Side-chain replacements in a minibinder for DarP

DarP is a bacterial protein involved in ribosome maturation. The site considered here is mostly helical, with many charged side chains, a pair of phenylalanines and an adjoining loop.

The target sequence is: MVGLYQAGPSTDLHGDRHARILAPPETACPDMTDDVDQDGSYDERPSKSARKRQSDDLQALGEALIELSESELDALPLPEQLRDAVVLARRITAHGGLYRQKQYIGKLMRKIDAEPIREALDAKRTRERVEATRFHRIEQWRDRLLREGSEAVAALAAELPHIDSKAIGKLTERARKEQEQSSQKVTPAGRELFRVLRDALSNTAP

The starting minibinder, 73 residues long, is: SVKEEFIEFLKELEQNPGYSPEAKEKFRKIREDLEGKKISLDEAIDAAFDVILDEPNTPIAAERQLKAIVQKL

All structures and outcomes here come from computed predictions, and real binding may differ. Each variant is compared with the template, meaning the best design so far, and every replacement is made in the binder.

What happens on changing glutamate 63 to lysine in helix 4? The variant is a poorer predicted binder. Glu63 forms a salt bridge with the target's Arg142, whereas the lysine variant cannot be placed on the target with confidence. Setting a positive charge beside an arginine probably turns attraction into repulsion.

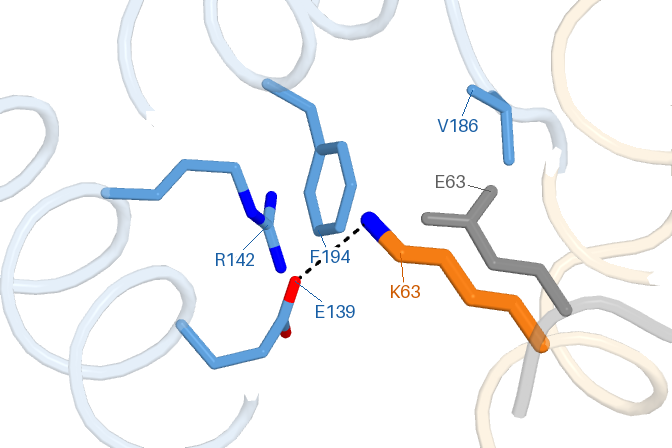
Glutamate 63 to lysine, with the old side chain in gray, the new one in orange and target residues Glu139, Arg142, Val186 and Phe194 in blue. These views use one predicted model apiece and draw its polar contacts as dashes; the text goes by what most predictions agree on, which may be fewer bonds.

How does aspartate 46 to asparagine, in helix 3, fare? Predicted binding is about the same, and the template stays. Asp46 pairs with the target's Arg198 but also lies near its Glu131. Asn46 makes no lasting contact, and the binder shifts, taking its Phe49 and Lys67 off the target's Phe194. Relief from repulsion may offset these losses.

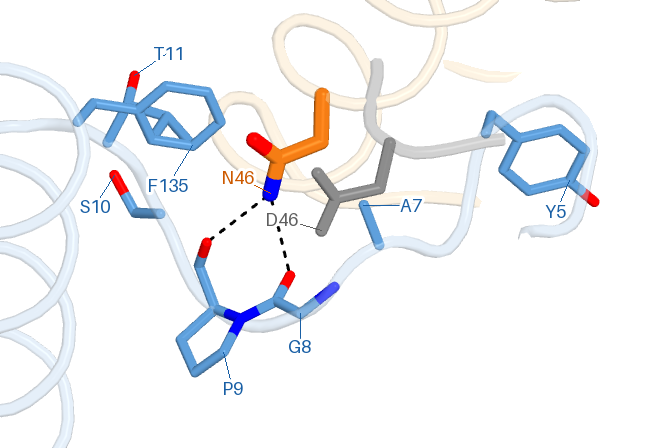
Aspartate 46 to asparagine, with target residues including Tyr5, Pro9 and Phe135.

What does leucine 73 to tyrosine do at the binder's C-terminus? It gives a poorer predicted binder. Leu73 rests against the target's Glu128, and with tyrosine no reliable arrangement of the complex emerges. The larger, stiffer side chain may fit this spot less well.

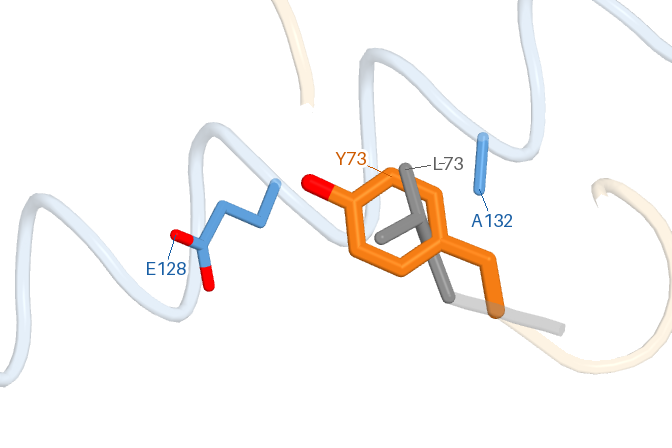
Leucine 73 to tyrosine, beside the target's Glu128 and Ala132.

What follows from lysine 67 to serine in helix 4? This variant is a better predicted binder and becomes the template. Lys67 touches the target's Phe135 and Phe194 and pairs with its Glu139, but brings a positive charge near its Arg142. Ser67 hydrogen bonds to Glu139 instead, and the binder's Arg64, though itself near Arg142, gains salt bridges to the target's Glu139 and Asp143. A small, neutral residue seems to make room for its neighbor, outweighing salt bridges lost by the binder's Lys37 and Asp46.

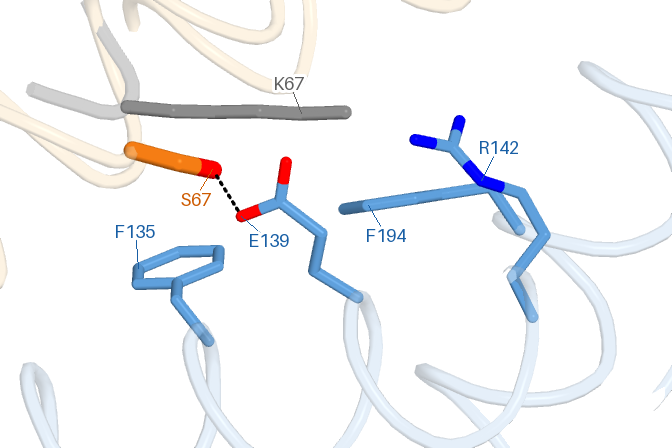
Lysine 67 to serine, among the target's Phe135, Glu139, Arg142 and Phe194.

How does the design respond to leucine 53 to glutamine in helix 3? The result is a far poorer predicted binder. Leu53 lies against the target's Phe194 and makes a backbone hydrogen bond to its Arg195, while the variant has no dependable placement. A polar amide is probably a poor partner for the aromatic ring.

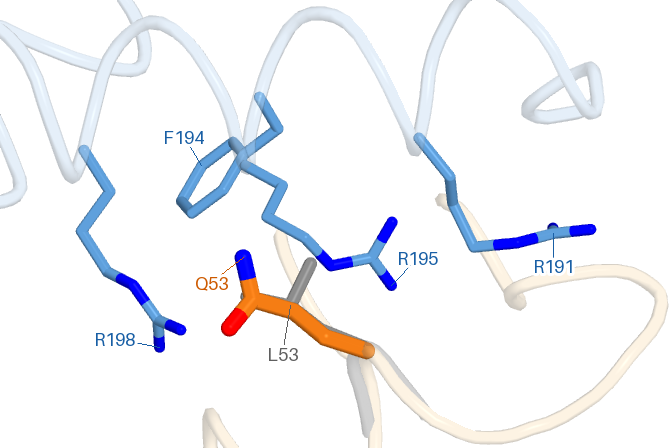
Leucine 53 to glutamine, overlaid on the template's pose, with the target's Arg191, Phe194, Arg195 and Arg198.

What about valine 70 to methionine in helix 4? The variant is a comparable predicted binder, so valine stays. Val70 touches the target's Ala132 and Phe135, and Met70 reaches its Glu131 as well. Touching more of the target does not by itself improve a design.

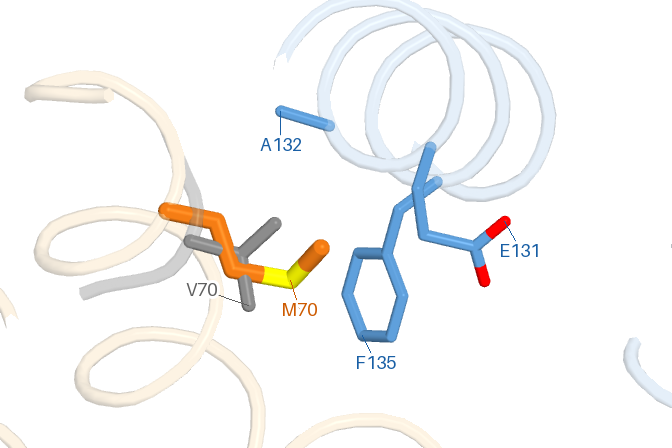
Valine 70 to methionine, with the target's Glu131, Ala132 and Phe135.

What does glutamate 63 to lysine do now that the template carries Ser67? Again it makes a poorer predicted binder. Lys63 pairs with the target's Glu139 and touches its Val186 and Phe194, but faces a like charge in Arg142, the glutamate's former partner. The binder's Arg64 also loses its bridges to Glu139 and Asp143, suggesting that the lysine competes with it.

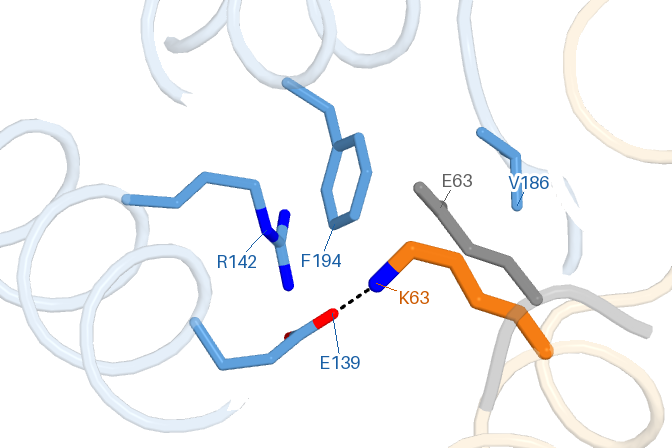
Glutamate 63 to lysine, near the target's Glu139, Arg142, Val186 and Phe194.

Where does leucine 53 to alanine, in helix 3, rank? It yields a better predicted binder, and Ala53 joins Ser67 in the template. Alanine keeps both the contact with the target's Phe194 and the backbone hydrogen bond to its Arg195. Elsewhere, the binder's Leu41 and Ile45 settle against the target's Glu128 and Glu131, and the binder's Asp46 regains its bridge to Arg198. A smaller side chain that is still nonpolar may let the whole helix seat more closely.

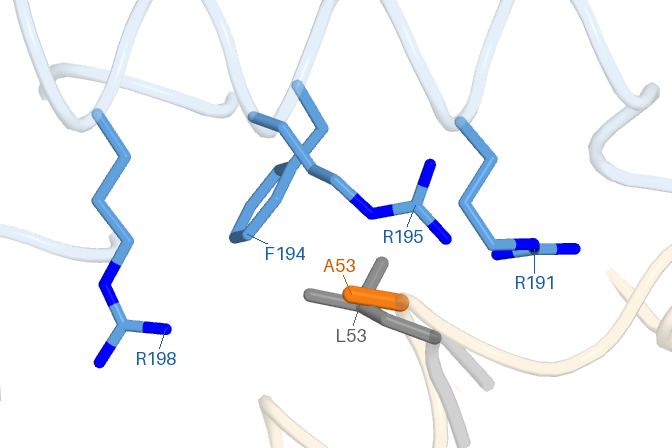
Leucine 53 to alanine, with the target's Arg191, Phe194, Arg195 and Arg198.

What is the effect of aspartate 42 to glutamine, early in helix 3? The variant is a much poorer predicted binder. Asp42 forms a salt bridge with the target's Arg127, despite lying near its Glu72, whereas Gln42 touches only its Glu131. The contacts just gained by the binder's Leu41, Ile45 and Asp46 disappear, so the charge pair may anchor this end of the helix.

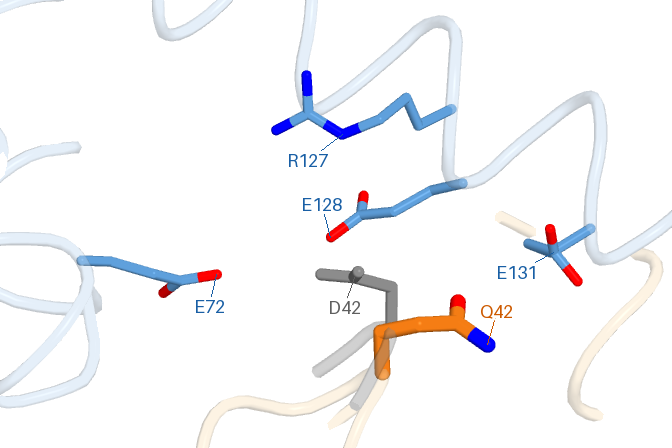
Aspartate 42 to glutamine, among the target's Glu72, Arg127, Glu128 and Glu131.

How does serine 40 to phenylalanine fare in the loop before helix 3? A far poorer predicted binder results. Ser40 only grazes the target's Ser69, Glu72 and Lys124, and with phenylalanine the binder's position becomes uncertain. A bulky ring may not suit these polar surroundings, or the serine may cap the start of the helix.

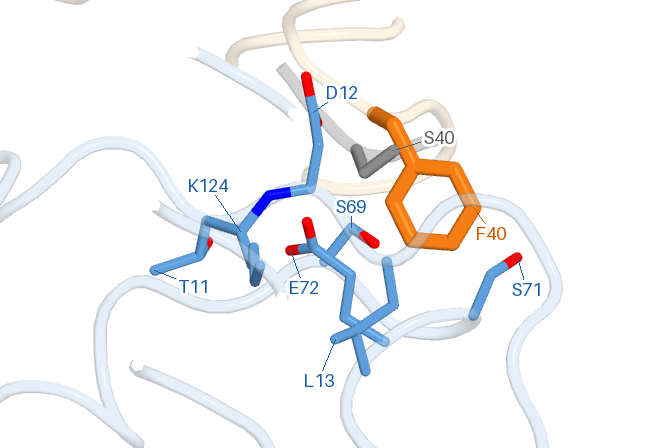
Serine 40 to phenylalanine, with target residues including Ser69, Glu72 and Lys124.

What comes of isoleucine 60 to tryptophan in helix 4? This is a poorer predicted binder. Ile60 sits against Gln184 in the target's loop, and their backbones share a hydrogen bond. Trp60 keeps these contacts and extends to the target's Arg142, Leu146, Lys185 and Val186. However, the binder's Glu63 and Ser67 leave the target's Phe135, and its Asp46 parts from Arg198. The large ring may gain local contact at the expense of the wider fit.

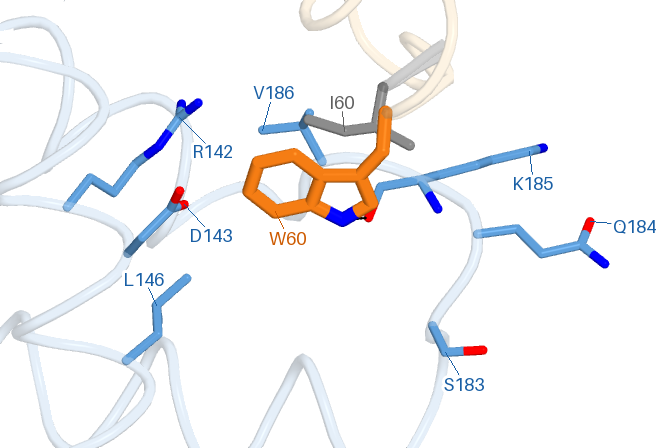
Isoleucine 60 to tryptophan, with target residues including Arg142, Leu146, Gln184, Lys185 and Val186.

What happens with isoleucine 52 to leucine in helix 3? It produces a far poorer predicted binder. Neither residue holds a consistent contact with the target, yet the binder shifts, and its Leu41, Asp42 and Ile45 lose packing against the target's Glu128, Arg127 and Glu131. The effect is probably indirect, perhaps through the binder's own core.

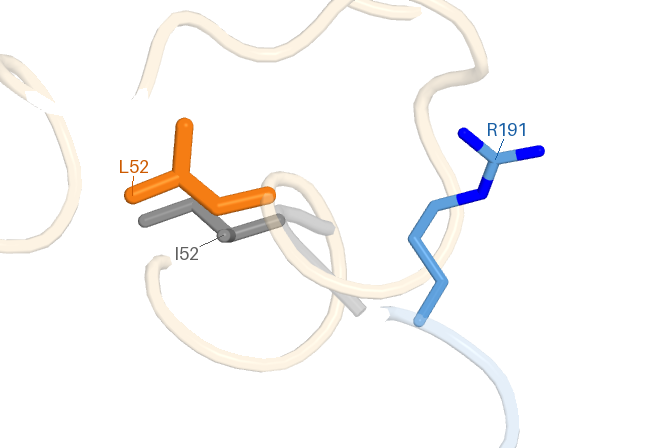
Isoleucine 52 to leucine, shown with the target's Arg191.

And isoleucine 52 to methionine? This too is a much poorer predicted binder. Met52 likewise finds no regular target partner, and the binder moves, separating its Ile45, Ala53 and Glu63 from the target's Glu131, Phe194 and Phe135. Both replacements are hydrophobic, which suggests that isoleucine's particular branched shape matters.

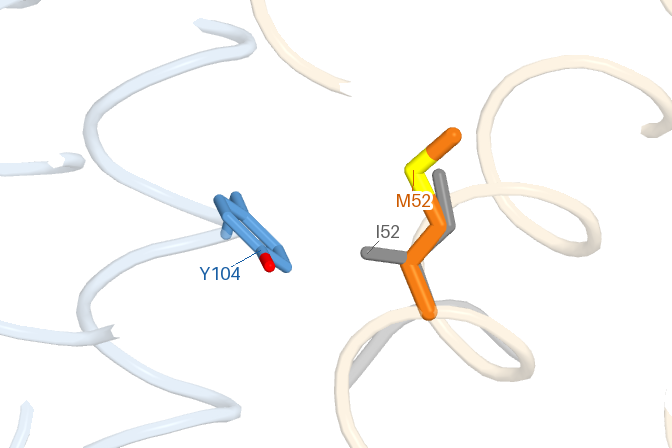
Isoleucine 52 to methionine, with the template overlaid on the variant's pose and the target's Tyr104 drawn.

What does asparagine 57 to alanine do in the loop between helices 3 and 4? The design becomes a far poorer predicted binder. Asn57 only brushes the target's Lys185, Val186 and Arg191, and the variant cannot be placed reliably. Such light contacts do not explain the result, though asparagine often helps to shape a turn.

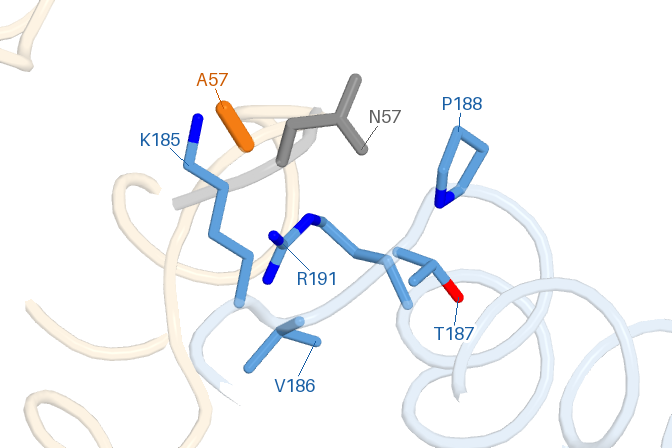
Asparagine 57 to alanine, overlaid on the template's pose, with target residues including Lys185, Val186 and Arg191.

How does phenylalanine 49 to valine, in the middle of helix 3, compare? It is a better predicted binder, and the replacement is carried forward. In the template Phe49 touches only the target's Phe135, while Val49 meets its Phe135, Phe194 and Arg198. A compact hydrophobic group seems to nest better against the two rings, even though the binder's Ile45 and Glu63 give up some packing.

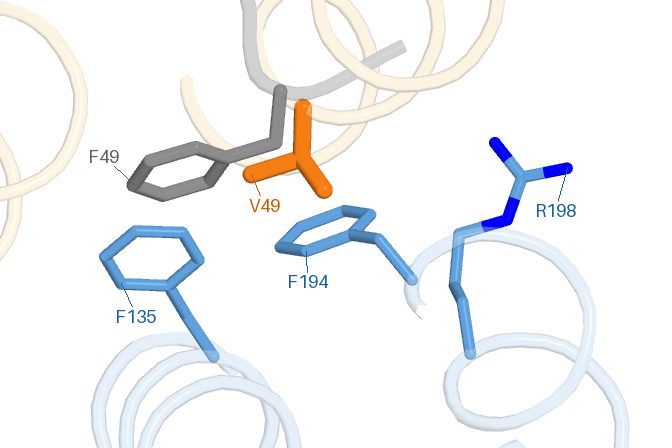
Phenylalanine 49 to valine, with the target's Phe135, Phe194 and Arg198.

What about lysine 37 to glutamine in the loop before helix 3? Predicted binding is essentially unchanged, and the template keeps lysine. Both residues touch the target's Arg90 and share a backbone hydrogen bond with its Glu70. Gln37 trades packing against the target's Ile66 and Glu67 for hydrogen bonds to the backbone of Ile66 and Leu68, apparently an even exchange.

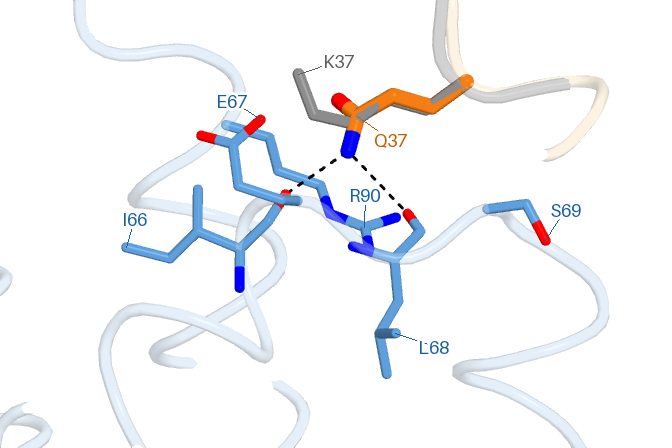
Lysine 37 to glutamine, with the target's Ile66, Glu67, Leu68, Ser69 and Arg90.

What follows from arginine 64 to methionine in helix 4? The variant ranks as a far poorer predicted binder. Arg64 bridges to the target's Glu139 and Asp143, which uncharged methionine cannot do. The binder adopts a different pose, with Met64 against the target's Leu201 and Thr204, so those bridges probably help to fix its orientation.

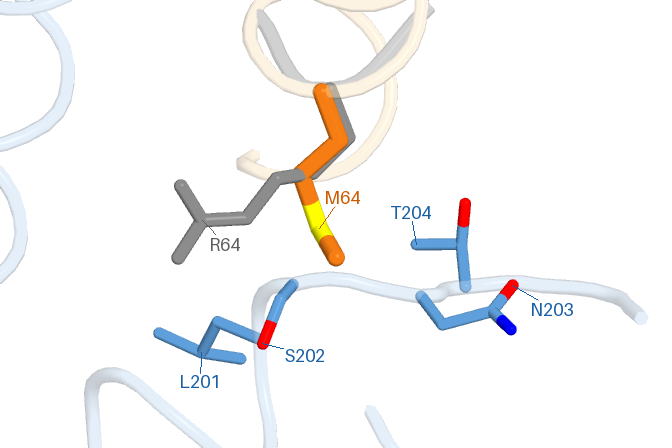
Arginine 64 to methionine, with the template overlaid on the variant's pose and the target's Leu201 through Thr204 drawn.

How does aspartate 42 to histidine, in helix 3, turn out? It gives a much poorer predicted binder. Like glutamine, histidine loses the salt bridge to the target's Arg127 and lies against its Glu131 instead. The binder's Leu41 and Ala53 also come away from the target's Glu128 and Phe194. Both replacements at this position point to a need for negative charge.

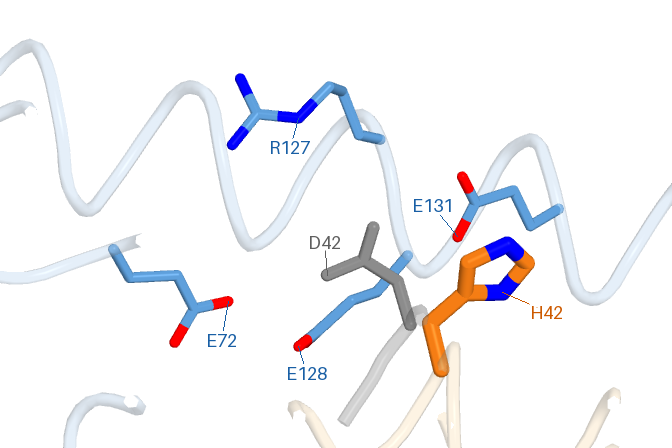
Aspartate 42 to histidine, among the target's Glu72, Arg127, Glu128 and Glu131.

The best design of the series combines lysine 67 to serine, leucine 53 to alanine and phenylalanine 49 to valine. It is a far better predicted binder than the start, and its interface is modelled with confidence.

Its sequence is: SVKEEFIEFLKELEQNPGYSPEAKEKFRKIREDLEGKKISLDEAIDAAVDVIADEPNTPIAAERQLSAIVQKL

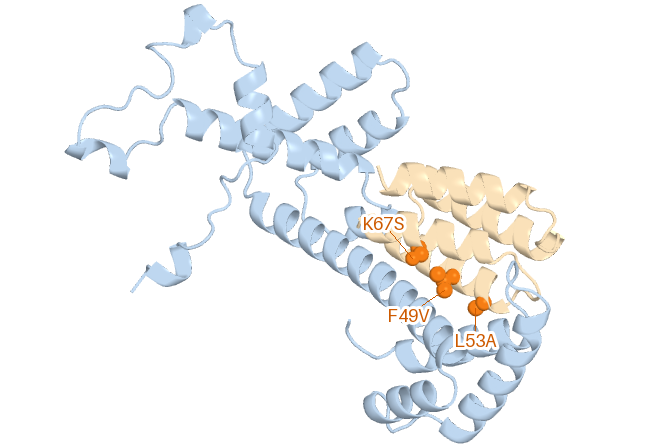
The whole final complex, with the target in pale blue, the binder in pale orange and the side chains that differ from the start as orange spheres.

Against DarP, the predictions favor a binder whose helices 3 and 4 combine small central side chains with matched charges around them. They prefer compact nonpolar residues at binder positions 49 and 53, facing the patch formed by the target's Phe135 and Phe194, and a small hydrogen-bonding residue at 67, facing its Glu139. They favor acidic residues at binder positions 42 and 63, opposite the target's Arg127 and Arg142, and arginine at 64, opposite its Glu139 and Asp143.

The predictions also favor keeping the binder's Ser40, Ile52 and Asn57, although these side chains have little contact with the target, while positions 37, 46 and 70 tolerate the replacements tried. They argue against large aromatic residues at binder positions 40, 60 and 73, a polar amide at 53, and removing or reversing the charges at 42, 63 and 64.